User: The target is an OmpA family protein from Trabulsiella odontotermitis, possibly one domain of it: NVSEIQLIGFTDAIGSRDANLRLSEARADTVRSLLIAQGIKPEMINNTMGQGVAQTAEGCGTRASQQDAGCNANSRRVDILVRGN

The starting binder is a nanobody, numbered sequentially along its chain: QVQLQESGGGLVQAGGSLRLSCAASGQTSLLELMGWFRQAPGKEREFVALIALISGRTYYADSVQGRFTISRDNAETTVYLQMNSLKPEDTAVYYCAAEEVTIGAGFGFTDYWGQGTQVTVSS

Here is the predicted structure of the unmutated complex.
Amino acid sequence: NVSEIQLIGFTDAIGSRDANLRLSEARADTVRSLLIAQGIKPEMINNTMGQGVAQTAEGCGTRASQQDAGCNANSRRVDILVRGN
Amino acid sequence: QVQLQESGGGLVQAGGSLRLSCAASGQTSLLELMGWFRQAPGKEREFVALIALISGRTYYADSVQGRFTISRDNAETTVYLQMNSLKPEDTAVYYCAAEEVTIGAGFGFTDYWGQGTQVTVSS
């Protein structure tokens, strides 16, 4: 029984810090909209935020040519954290 | 698969305007975000603007806020970047990007990229 949902957006390491904060926010907002469209009540989603570059992108290449597999690809995501009662 | 085609790049004087277009084709029904990134010589590719296709909400890099406007055609999967008050530092190859959400234990993002269109702003 899910009582709270948090959505936290992330990016790979490519680009500037400020740009990646805004991109991660956009990703989190997009997932929020998808969940609401699927019937999740908005009040169940108690936090939607971007955190910029994911910890999984640490030590990853920062050039566009290195957007490929592995640490950069896995960093382009939104994590969903759920609490139940 | 999704294909992205940019158009509208070119040479313009500082203070001028350009409008870029990006048309998406193929399996476009799962796209959730579209927008623009740019890469100047010797620099990393950086975010410029995004629009959320469901909500219409827009996001801009600080460097272009107030000068650039992203918009979309409601009837087609086409986005536009209106670039006003252009400066020499806006010179870059501009890439259209689109993102598709993949659902699993969480949400991943698959990126599609255009070939890029050159924007050159002369002083």

How does it sit?

Advisor: Its CDR1, CDR2 and framework cover a helical face running from the target's Ala19 to Leu34. CDR3 reaches the neighboring strand, where the binder's Phe107 and Phe109 pack and make backbone hydrogen bonds with target Val78 and Arg76. All structures and binding effects here are computed, not measured. Each step starts from the best design so far, called the parent.

User: The binder's CDR1 residue Leu33 rests against target Ala26, Arg27 and Thr30. What does Leu33Lys do?

Advisor: It brings a large predicted loss, and no reliable pose emerges. Lysine probably suits this spot poorly because it puts a positive charge beside target Arg27.

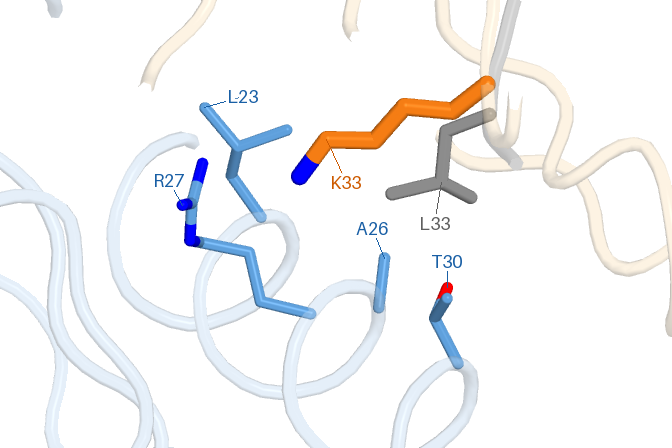
Leu33Lys near target Ala26, Arg27 and Thr30, with the old side chain gray, the new one orange and target residues blue. These views use one predicted model apiece and draw its polar contacts as dashes; the description keeps to bonds found in a majority of the models.

User: What about Leu33Phe/Phe109Tyr? Leu33 has those same helix contacts, while Phe109 touches target Arg27, Val31 and Arg76 through Val78.

Advisor: Computed binding goes down sharply, again without a trustworthy pose. Either larger side chain might crowd the interface, but their effects cannot be separated.

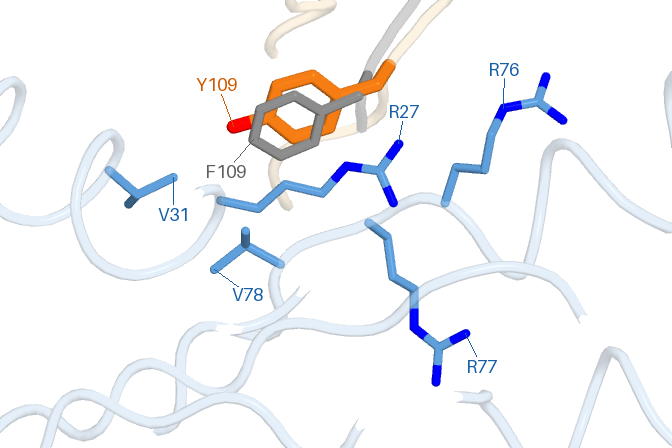
Phe109Tyr with target Arg27, Val31, Arg76, Arg77 and Val78.

User: In CDR3, Asp111 forms salt bridges with target Arg27 and Arg76. How does Asp111Ala fare?

Advisor: It is predicted to bind better and becomes the parent. Alanine makes no lasting contact, while framework Glu44 and Glu46 reach target Thr62 and Ser16, respectively. The contacts do not clearly explain the gain, though the salt bridges may not have repaid the cost of stripping water from the charges.

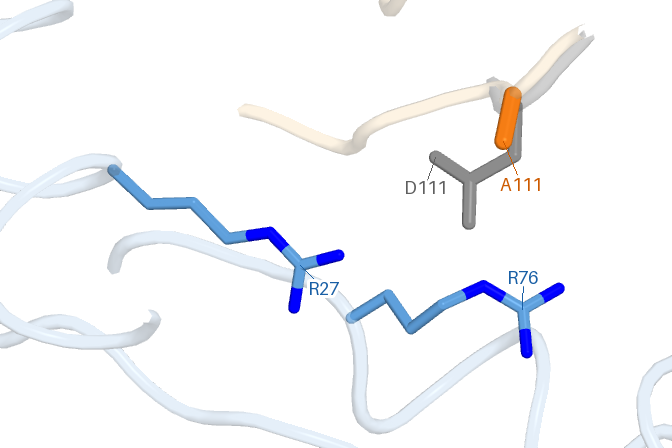
Asp111Ala with target Arg27 and Arg76.

User: And Glu32Tyr/Gly106Lys? Glu32 lies against target Thr30 and Leu34, and Gly106 grazes target Val78.

Advisor: Predicted affinity holds about level, so the parent stays. Tyr32 covers the same residues. Lys106 forms a salt bridge with target Asp79 but also approaches target Arg77, so attraction and repulsion may cancel.

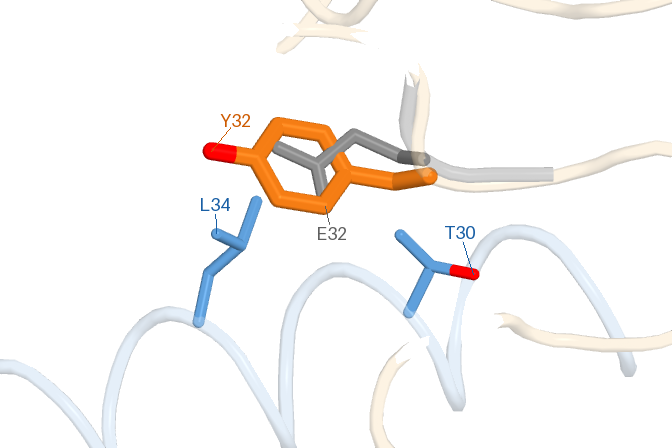
Glu32Tyr with target Thr30 and Leu34.

User: What happens with Glu32Arg/Leu33Ile? Glu32 still meets target Thr30 and Leu34, while Leu33 now only brushes target Ala26, Arg27 and Thr30.

Advisor: Predicted affinity rises, and both replacements are carried forward. Arg32 lies on Thr30, and Ile33 settles against Ala26 and Arg27. The binder's Leu50 also gains target Leu23, and its Ile54 gains target Ser33 and Leu34, although some framework contacts go. A closer fit along the helix may be responsible, but neither replacement can be credited alone.

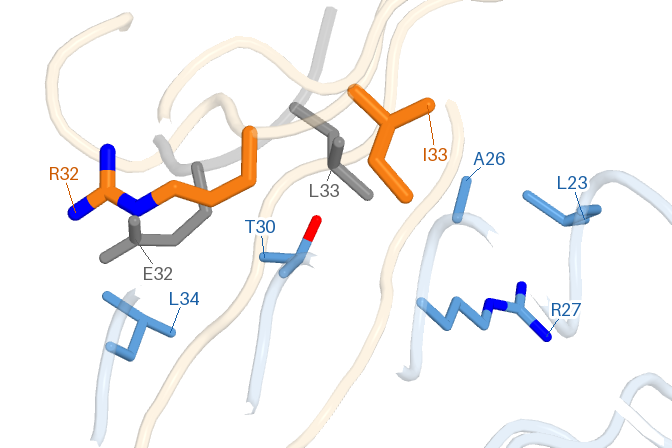
Glu32Arg/Leu33Ile with target Ala26, Arg27, Thr30 and Leu34.

User: Gly108 in CDR3 has no persistent contact with the target. What does Gly108Ile change?

Advisor: Computed binding is essentially unchanged, and the replacement is not kept. Isoleucine finds no partner either, so its hydrophobic bulk apparently goes unused.

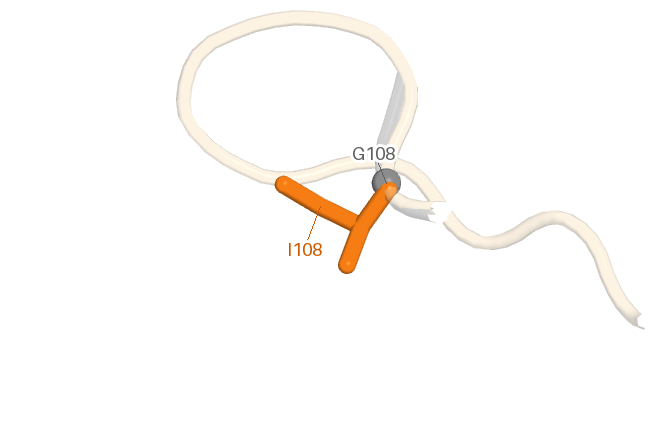
Gly108Ile, with no target residue close enough to be drawn.

User: Ser55 in CDR2 hydrogen-bonds to target Asp29. How about Ser55Gly?

Advisor: That is a predicted loss. Glycine has no hydroxyl and loses the contact. The binder's Tyr59 picks up a hydrogen bond to Asp29, but its Phe107 leaves target Leu34. Serine probably helps hold CDR2 against the helix.

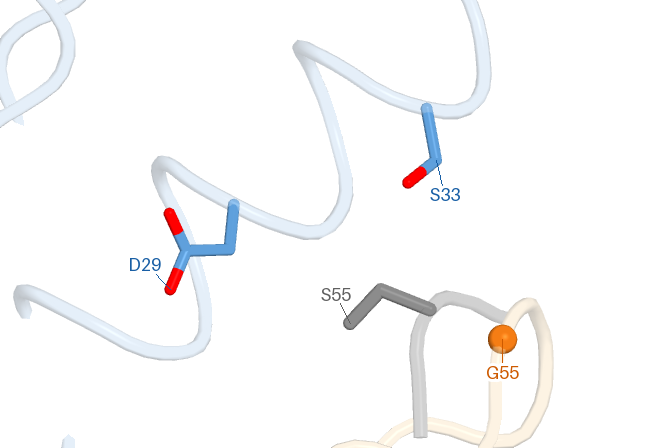
Ser55Gly with target Asp29 and Ser33.

User: What of Gly106Ser/Phe107Tyr? Gly106 has no regular partner here, and Phe107 sits on target Val31, Leu34 and Ile80.

Advisor: The pair is predicted to bind about as well as the parent, which stays. Ser106 skims the target strand. Tyr107 keeps the hydrophobic contacts and makes a backbone hydrogen bond with target Val78, suggesting that either ring fits this patch.

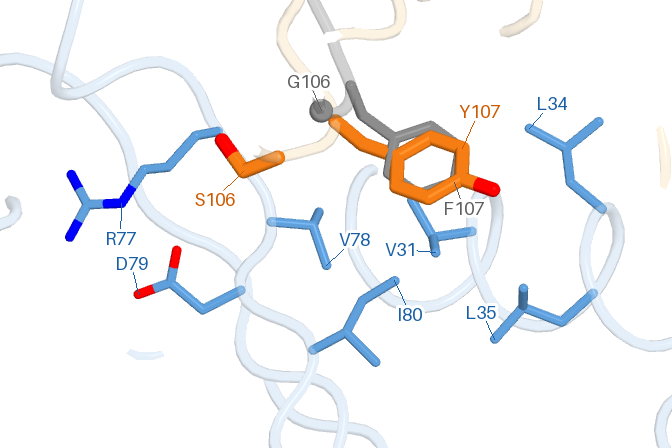
Gly106Ser/Phe107Tyr with target Val31, Leu34, Val78 and Ile80.

User: In CDR2, Leu50 touches target Leu23, and Tyr59 lies across target Arg22, Glu25 and Ala26. What does Leu50Lys/Tyr59Val do?

Advisor: Predicted affinity falls steeply. The pose shifts, with Lys50 still on Leu23 but close to the like charge of target Arg27, and Val59 touching Arg22 and Leu23. Repulsion, the missing ring or both could be responsible.

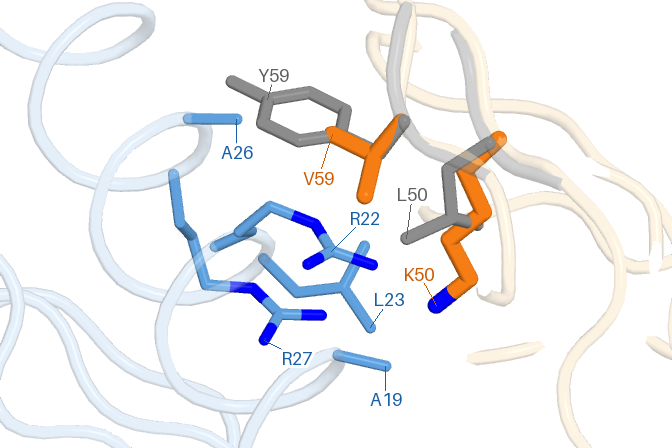
Leu50Lys/Tyr59Val with target Arg22, Leu23, Ala26 and Arg27, the old binder laid onto the new pose.

User: Phe109 now packs against target Arg27, Arg77 and Val78. What about Phe109Pro?

Advisor: There is little predicted change, and the parent stays. Pro109 meets target Gln67 instead, and the binder's Phe107 leaves its hydrophobic patch. Meanwhile, binder Val101 reaches target Thr30, and binder Ile103 reaches target Leu34 and Leu35. CDR3 seems to compensate by packing differently.

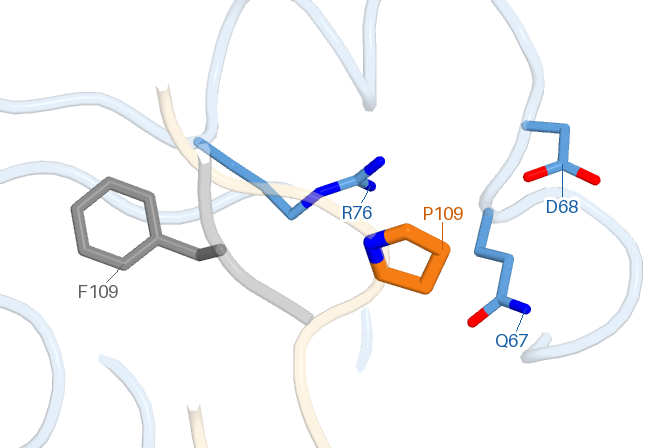
Phe109Pro with target Gln67, Asp68 and Arg76, the old binder laid onto the new pose.

User: And Tyr59Ile/Glu99Trp? Tyr59 covers target Arg22, Glu25 and Ala26, while Glu99 in CDR3 forms a salt bridge with target Arg27.

Advisor: This is predicted to bind far worse, with no dependable pose. Tryptophan cannot supply the salt bridge, and isoleucine lacks tyrosine's broad face. Either could matter.

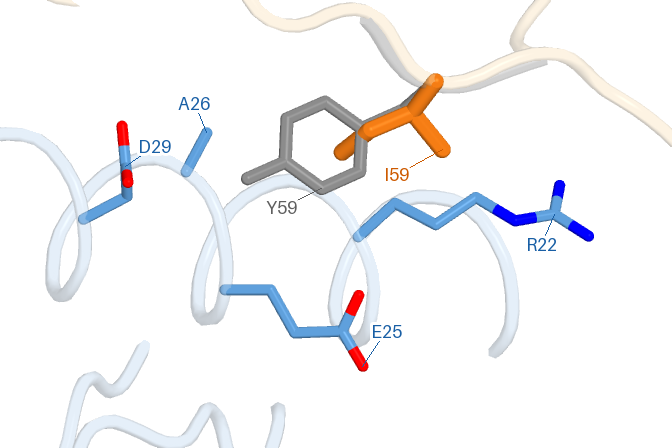
Tyr59Ile with target Arg22, Glu25, Ala26 and Asp29, the variant laid onto the parent's pose.

User: How does Leu50Tyr/Tyr59Ile fare, with Leu50 starting on target Leu23 and Tyr59 on that same stretch of helix?

Advisor: Computed binding goes down a long way. Tyr50 keeps Leu23, but Ile59 holds only target Arg22, giving up Glu25 and Ala26. Every variant lacking Tyr59 shows a large predicted loss, which suggests the ring matters, although each carries another replacement too.

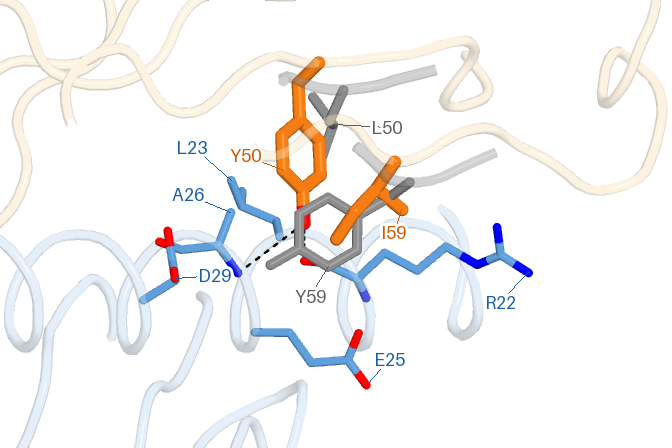
Leu50Tyr/Tyr59Ile with target Arg22, Leu23, Glu25 and Ala26.

User: Ile54 in CDR2 rests on target Ser33 and Leu34. What does Ile54Leu do?

Advisor: Predicted affinity hardly moves, so Ile54 stays. Leucine keeps both contacts, suggesting that this site tolerates different branching in a hydrophobic side chain of the same size.

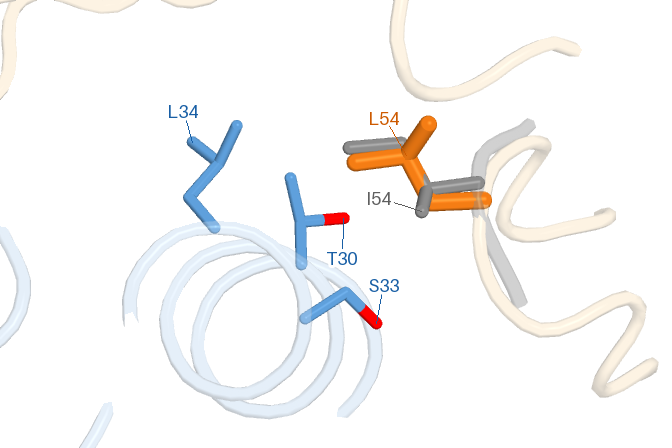
Ile54Leu with target Thr30, Ser33 and Leu34.

User: And Leu50Ile, at the contact with target Leu23?

Advisor: Computed binding stays about the same, and the parent is retained. Isoleucine also lies against Leu23, probably offering much the same nonpolar surface.

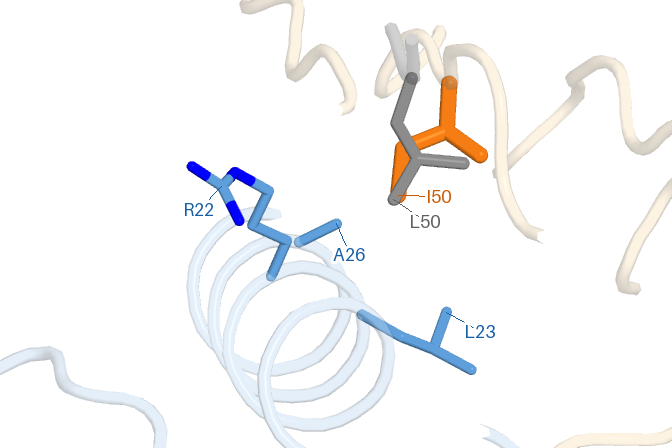
Leu50Ile with target Arg22, Leu23 and Ala26.

User: What about Phe109Glu, replacing the ring that meets target Arg27, Arg77 and Val78?

Advisor: Predicted affinity falls. Glu109 forms a salt bridge with Arg27 but leaves the strand, and the binder's Phe107 loses target Val31 and Leu34. Since proline is tolerated, the missing ring alone does not explain this. Placing a charge in a partly nonpolar site may be the extra cost.

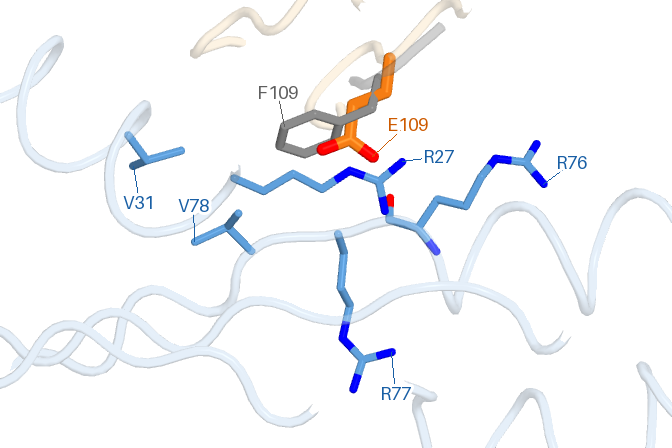
Phe109Glu with target Arg27, Val31, Arg77 and Val78.

User: What happens with Phe107Tyr/Ala111Pro? Phe107 sits on target Val31, Leu34 and Ile80, while Ala111 has no stable contact.

Advisor: Computed binding goes up, making this the parent. Tyr107 keeps the patch and bonds to the backbone of target Val78. Pro111 packs against target Gln67 and Arg76, binder Phe109 gains a backbone hydrogen bond to Arg76, and binder Glu99 reaches target Leu23. Tyr107 brought no predicted gain alongside Ser106, so proline may contribute by adding contact and stiffening the loop, but it is not tested alone.

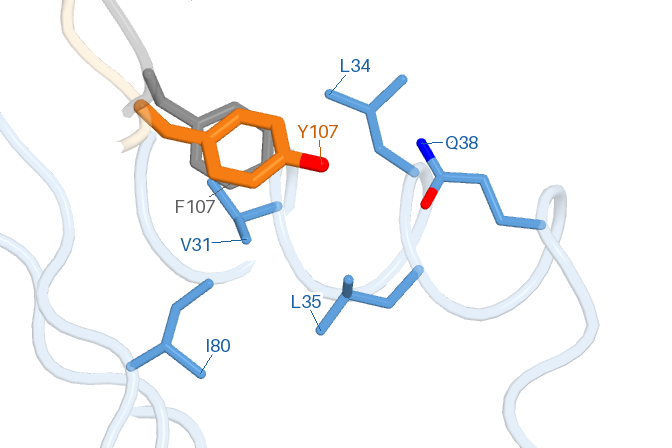
Phe107Tyr with target Val31, Leu34, Leu35, Gln38 and Ile80.

User: And Ile54Phe/Phe109Ala? Ile54 touches target Ser33 and Leu34. Phe109 meets target Arg27 and Arg76 through Val78, with backbone bonding to Arg76.

Advisor: The predicted loss is large, so the parent stays. Phe54 extends to target Ala37, but Ala109 scarcely reaches Arg27 and Arg76, and binder Tyr107 loses Leu34 and its bond to target Val78. CDR3 probably loosens from the strand, though the added bulk at position 54 may share the blame.

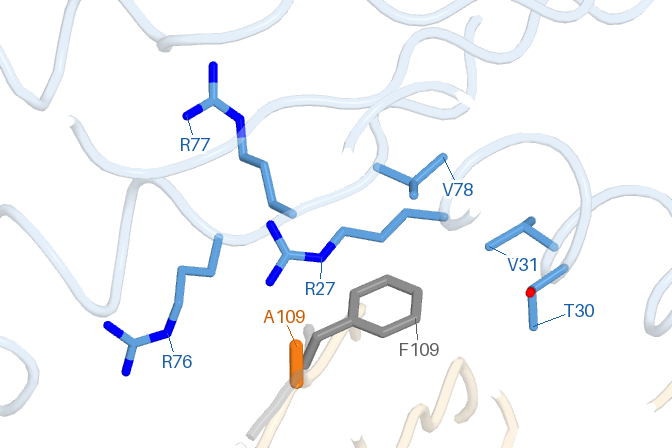
Phe109Ala with target Arg27, Val31, Arg76, Arg77 and Val78.

User: Which design is best overall?

Advisor: The one carrying Glu32Arg/Leu33Ile/Phe107Tyr/Asp111Pro relative to the start. It is predicted to bind far better than the starting design, with a confidently modelled interface: QVQLQESGGGLVQAGGSLRLSCAASGQTSLLRIMGWFRQAPGKEREFVALIALISGRTYYADSVQGRFTISRDNAETTVYLQMNSLKPEDTAVYYCAAEEVTIGAGYGFTPYWGQGTQVTVSS

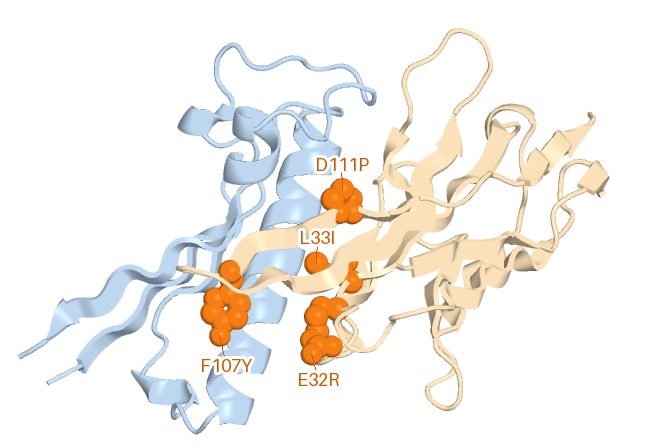
The whole final complex, with the target pale blue, the binder pale orange and side chains that differ from the start as orange spheres.

User: What does this target want from a binder?

Advisor: The predictions favor medium-sized hydrophobic side chains along the target's helical face: isoleucine at binder position 33 against Ala26 and Arg27, and leucine or isoleucine at 50 against Leu23 and at 54 against Ser33 and Leu34. They also favor keeping Tyr59 over target Glu25 and Ala26, and Ser55 bonded to target Asp29. The best design retains salt bridges from its Asp62 and Glu99 to target Arg22 and Arg27, though neither is tested alone.

In CDR3, the favored arrangement has an aromatic ring at 107 on target Val31, Leu34 and Ile80, Phe109 along the strand, backbone bonds to target Arg76 and Val78, and an uncharged residue at 111, proline in the best design.

The predictions argue against lysine at 33, glycine at 55 and, less certainly, lysine at 50 or small branched side chains at 59. They also disfavor glutamate at 109 and aspartate at 111, even though both form salt bridges. On this arginine-rich surface, close packing appears a better guide than pairing every charge.